Designing a minibinder for a PPC domain-containing protein

The starting design is an 88-residue minibinder with three helices, which lies across the strands of its target, a PPC domain-containing protein from Actinomycetota.

Target sequence: MKLLRVKPGEEVIETLTRRAAEEGITNGAIVSLIGAVDECAISNMLAGDAGTDIVNEYRQPLELSGTGEIRDGKVHVHVVLGQEGDKALAGHLHRARVETFFVHAYTIALEEG

Starting design: GGDDDEEDDRLIARRIMRRLARVARQLQELSDNGDLNAESAYRALSEMREAVLEAARLVKNPERKRGYLRHARHQARVLSLLWEEIQQ

This is the structural model for those sequences.
């Protein structure tokens, strides 16, 4: 079990990828990501076409809860984001930046299957 | 109406974010105490998935419903990985 940390000024996907490599984790379960981000890009599949993702960008404080995995050293994360006005967004996280708080990823290294 | 449906979906969003945050605090405590392993992670993520599935059932907006269902599907994949680890 490893806690991977993303600090203010860092990008979430790049930092988690680097932290996983530092810990020797090439395959793993990211049980949960918890924190807040201030900028992100998320995507969702186009209705009726799972091969097409529509990416939307947000520049605002967002609470984050997510789950994901590390496959061949690559981080794949899906999130639920809490938005002002008690709205929630869900999607595949392409990138996010932390400015005010943090993101912590509770990660279990797994064997290659 | 649409305004009532949007307000209902906001209440559901607040409820799910609160439930996810509560389980996240439990994960932090497990991690701090050295008790976070594949089994305890499986139970925690299962509780998170139950919350996401409940939100999917209750929300009125079809795009939000699809988003929650997609998220629950990814949680299920991670649960499957944890289950394989537990069986070893």

Helices 1 and 3 supply most of the interface. Helix 1 runs from target Asp86 to target Tyr106, while helix 3 passes over target His78, Glu69 and Leu110. None of these binders has been made or assayed, so every structure and outcome is a prediction. Each round makes one mutation in the working design, the best binder so far, and is compared with it.

1. What happens when Ala41, in helix 2, changes to Trp? The predicted effect is negative. Alanine rests against target Val31. Tryptophan also reaches target Met1 and Tyr106, but binder Leu36 loses its contact with Met1, suggesting that the large ring competes for space a neighbour already uses.

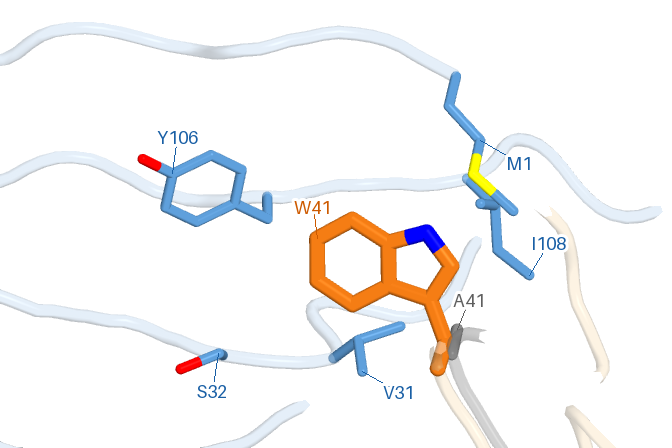
Ala41 to Trp is shown near target Met1, Val31 and Tyr106, with the old side chain gray, the new one orange and target residues blue. In every panel, a dashed line is a polar contact in that particular model; only those that persist from model to model count as bonds in the text.

2. How does Gln28 to Arg, in helix 1, fare? It scores above the starting design and becomes the working design. Arginine adds length and a positive charge, yet both side chains only graze target Tyr106, so the contacts do not explain the gain.

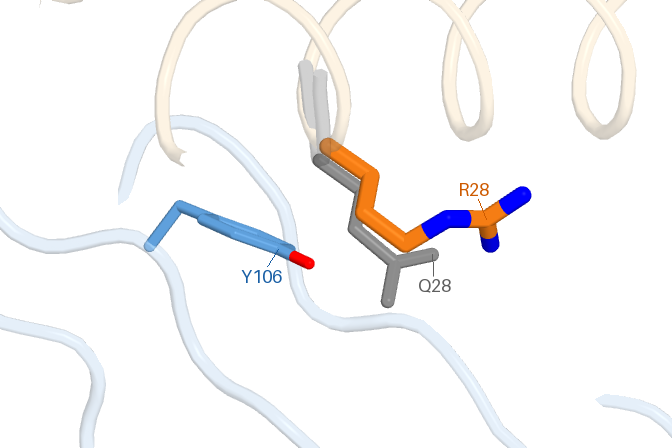
Gln28 to Arg is shown beside target Tyr106.

3. What comes of Leu20 to His, in helix 1? This is a poorer predicted binder. Leucine lies against target Ser65 and Val80, and histidine keeps both contacts while hydrogen-bonding to Ser65. Elsewhere, binder Met17 loses target Leu81 and binder Arg70 loses target Met45. The new bond may not repay the cost of burying a polar ring.

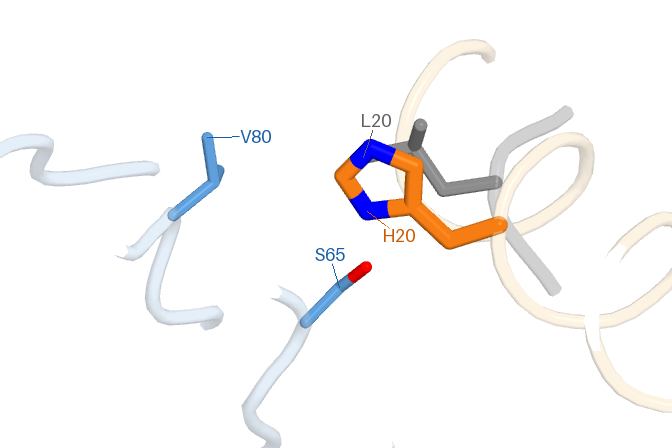
Leu20 to His is shown with target Ser65 and Val80.

4. Does Lys in place of Leu82, in helix 3, help or hurt? The variant scores far below the working design. Leucine meets target Ala29 and Val31, whereas lysine merely brushes target Leu110. The helix rearranges its contacts: binder Arg77, Val78 and Glu85 lose packing, and binder Trp83 moves onto target Val31 and Ile108. This hydrophobic patch probably cannot accommodate a charge.

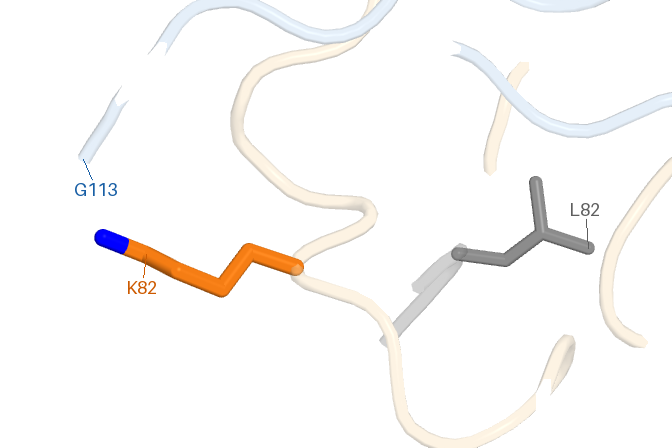
Leu82 to Lys is shown with target Gly113, the old binder overlaid on the new pose.

5. What about its neighbour, with Leu81 to Phe? The result is inferior by the score. Phenylalanine keeps leucine's contacts with target Glu69 and Leu110 and adds target Ala29. However, binder Leu82 gives up Ala29, and binder Leu27 leaves target Val31. The ring seems to gain its contact at a neighbour's expense.

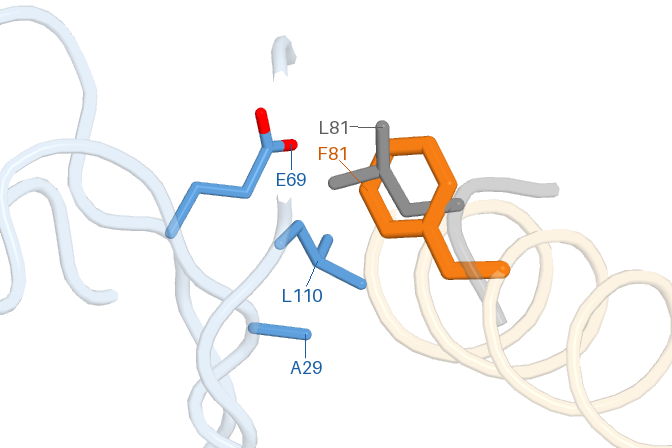
Leu81 to Phe is shown among target Ala29, Glu69 and Leu110.

6. How does a charge reversal in helix 3, Arg77 to Glu, turn out? Its predicted effect is negative. Arginine forms a salt bridge with target Glu69, although it also sits near the positive target Arg71. Glutamate makes no lasting contact with either, so the likely costs are the missing bridge and repulsion from Glu69.

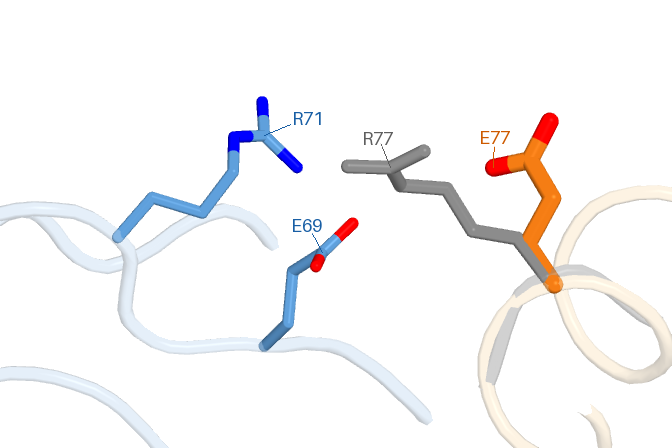
Arg77 to Glu is shown with target Glu69 and Arg71.

7. What does Arg10 to Asn do, early in helix 1? It scores about level with the working design, so Arg10 stays. Arginine touches target Asp86 and the like-charged Lys87. Asparagine keeps the Asp86 contact, removes the charge pairing and hydrogen-bonds to the backbone of target Gly85. Those benefits may be offset as binder Leu20 loses target Val80 and binder Leu82 loses target Ala29.

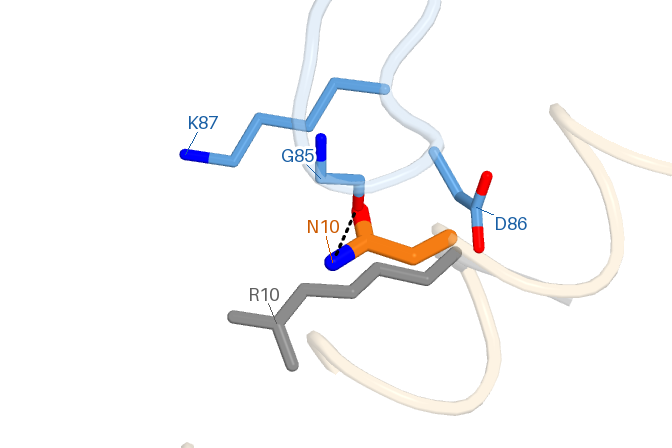
Arg10 to Asn is shown near target Gly85, Asp86 and Lys87.

8. One turn along, how does Arg14 to Tyr compare? It gives a poorer predicted binder. Arginine lies against target Asp86 and forms a salt bridge with it, while tyrosine finds no stable partner. Binder Leu82 also loses target Ala29. A neutral ring is presumably a poor substitute for a positive charge facing this acid.

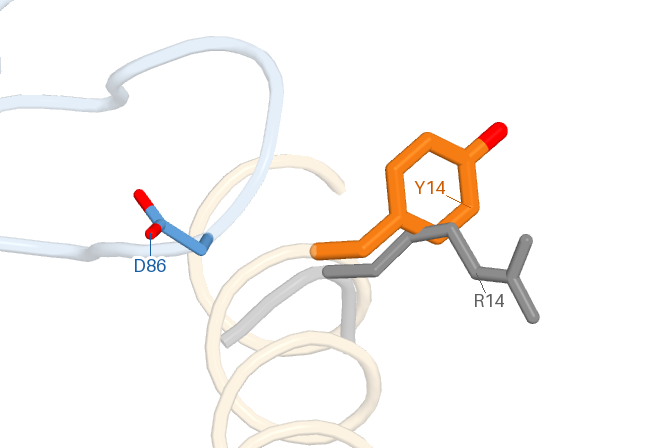
Arg14 to Tyr is shown beside target Asp86.

9. What follows from Met17 to Ile, also in helix 1? The variant scores below the working design. Methionine reaches target Glu63, Leu81 and Gly82. Of these, isoleucine keeps only Gly82, and it adds target Ala88. Both side chains are hydrophobic, so methionine's longer, more flexible shape is the likely difference.

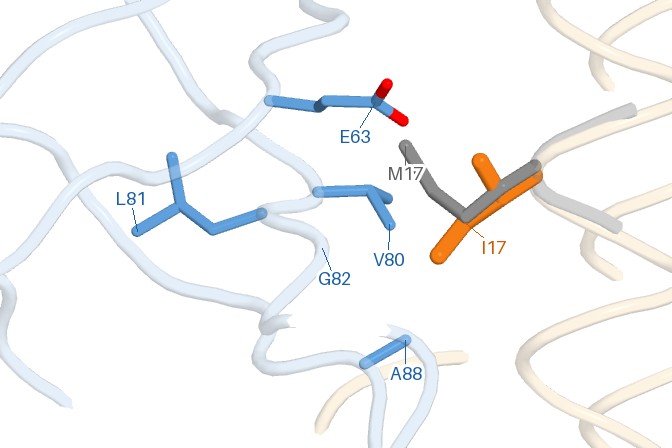
Met17 to Ile is shown with target Glu63, Leu81, Gly82 and Ala88.

10. Where does Ala13 to Leu, in the same helix, rank? It is far inferior by the score. Alanine fits against target Lys87 and Ala88, and leucine extends to target Asp86 as well. Binder Arg14 then loses its packing against Asp86, and binder Met17 loses target Leu81 and Gly82. The extra bulk appears to pry these neighbours away, outweighing new contacts from binder Arg64 and Tyr68.

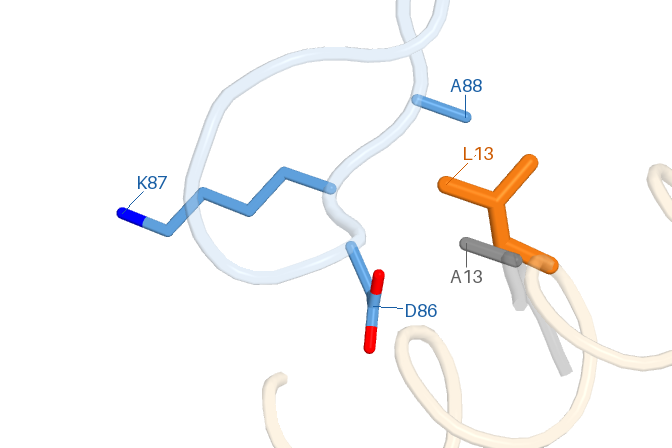
Ala13 to Leu is shown against target Asp86, Lys87 and Ala88.

11. Back in helix 3, what is the result of Arg77 to Ala? The predicted effect is negative. Alanine scarcely reaches target Glu69 and cannot form the salt bridge. Binder Val78 gains target Thr67, while binder Leu27 and Leu82 lose contacts. Since a neutral residue also falls short, repulsion alone is unlikely to explain round 6, and the bridge itself seems valuable.

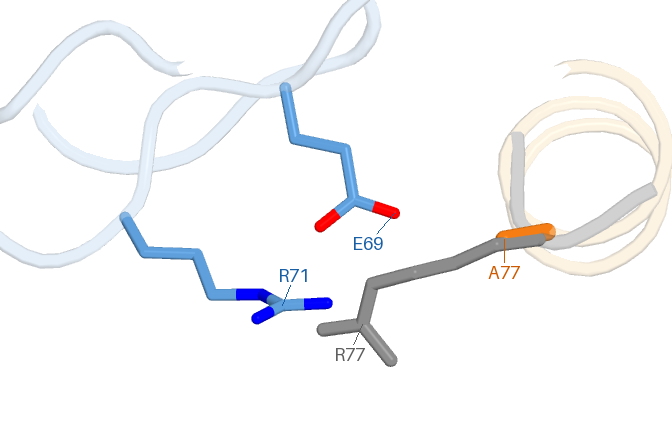
Arg77 to Ala is shown with target Glu69 and Arg71.

12. How does helix 1 take Ala24 to Tyr? The variant is a poorer predicted binder. Tyrosine retains alanine's contact with target Ile34 and adds target Tyr106. The contacts give no clear reason for the drop, though the large ring may be an awkward fit.

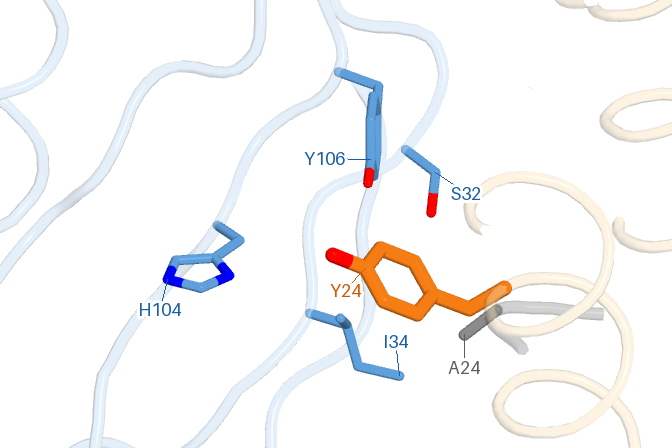
Ala24 to Tyr is shown near target Ser32, Ile34, His104 and Tyr106.

13. What happens with Arg70 to Asn, in helix 3? It is superior by the score and joins Arg28 in the working design. Arginine leans on target Met45 and His78, whereas asparagine hydrogen-bonds to His78. A short, neutral polar group may suit this site better than a long, charged one.

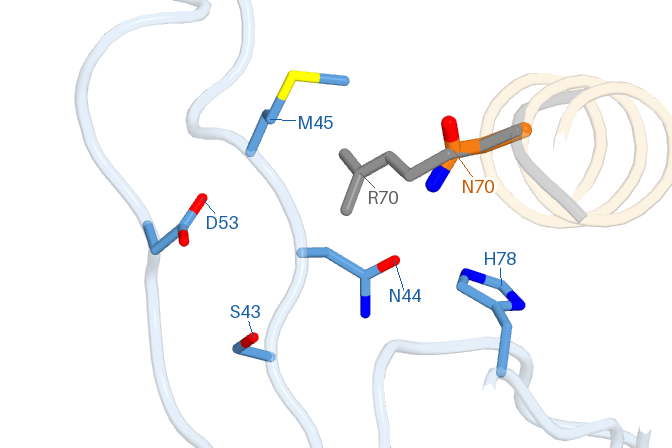
Arg70 to Asn is shown with target Met45, Asp53 and His78.

14. A turn earlier, what does Arg66 to Pro bring? It scores below the working design. Arginine touches target Ala47, but proline holds no steady contact. Binder Asn70 and His71 lose their hydrogen bonds to target His78, and packing shifts further along the helix. Proline lacks a backbone amide hydrogen and may distort the helix.

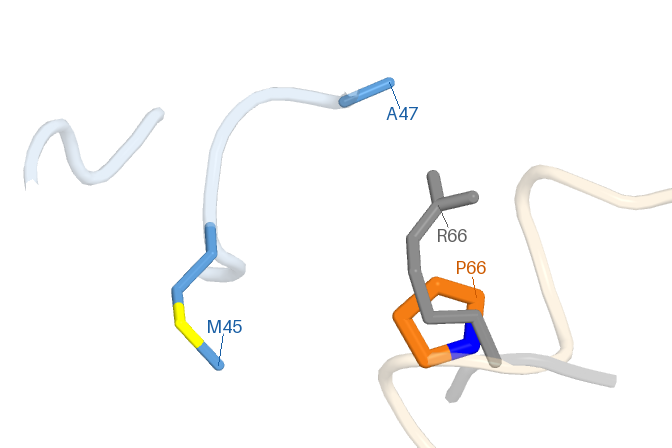
Arg66 to Pro is shown near target Met45 and Ala47.

15. How does Leu27 to Val, in helix 1, come out? The predicted effect is positive, and the mutation is carried forward. Leucine contacts target Val31, while the shorter valine meets target Ser32 and Tyr106. Binder Met17 gains target Val80 and binder Leu45 gains target Thr67, perhaps because the helices settle more closely. Binder Leu82 loses target Val31, and binder Asn70 and His71 lose their hydrogen bonds to target His78, so those bonds appear dispensable.

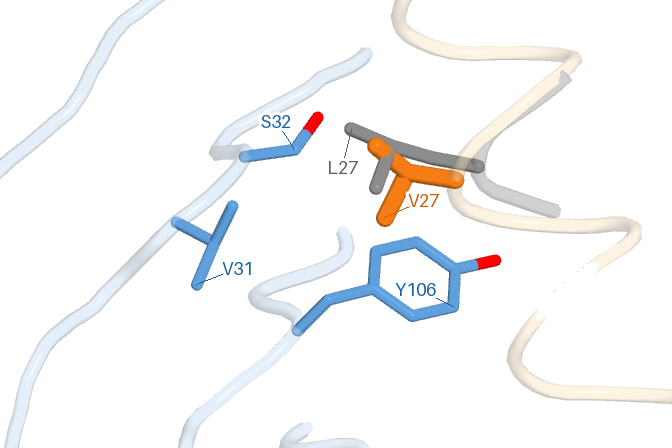
Leu27 to Val is shown among target Val31, Ser32 and Tyr106.

16. What is the effect of Ala13 to Gly, in helix 1? The score is essentially unchanged, and Ala13 stays. Alanine sits against target Lys87 and Ala88, whereas glycine only skims target Asp86 and Ala88. Binder Arg10 loses Asp86, while binder His74 and Val78 gain contacts with target Thr67. Taken with round 10, this suggests that smallness matters more here than alanine's own contacts.

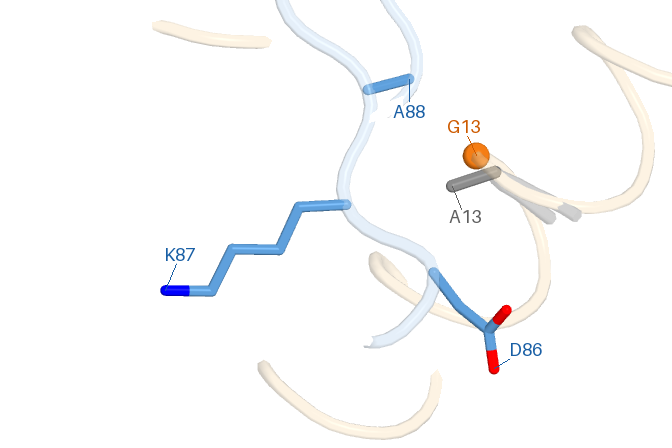
Ala13 to Gly is shown with target Asp86, Lys87 and Ala88.

The best design of the series combines Gln28 to Arg, Arg70 to Asn and Leu27 to Val. It scores far above the start, and its interface is predicted with confidence.

Final design: GGDDDEEDDRLIARRIMRRLARVARQVRELSDNGDLNAESAYRALSEMREAVLEAARLVKNPERKRGYLNHARHQARVLSLLWEEIQQ

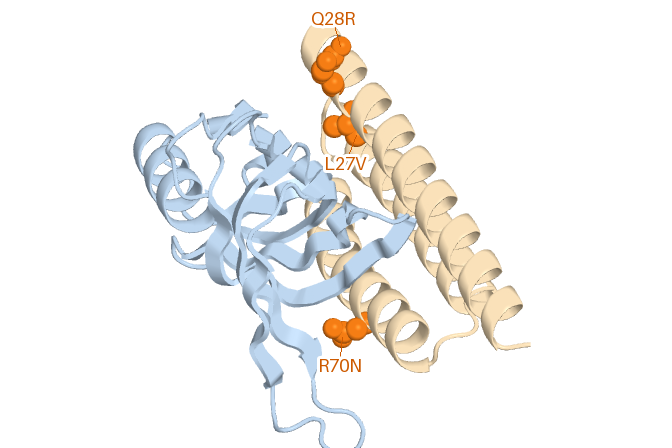
The whole final complex is shown with the target pale blue, the binder pale orange and the side chains that differ from the start as orange spheres.

For this target, the predictions favor closely fitted hydrophobic side chains flanked by salt bridges. On the binder, that means flexible methionine at 17, leucine at 20, 81 and 82, and arginines at 14 and 77 facing target Asp86 and Glu69. They also favor small residues at binder positions 13, 24 and 41, and compact valine at 27. Binder Arg28 and Asn70 are preferred for less certain reasons, and Asn70 has no steady target contact in the final model.

The predictions weigh most heavily against bulk at binder position 13 and lysine at 82. They also disfavor proline at 66, the loss of either salt bridge, and rings in place of the interface alanines and leucines tried, even when the ring adds a contact.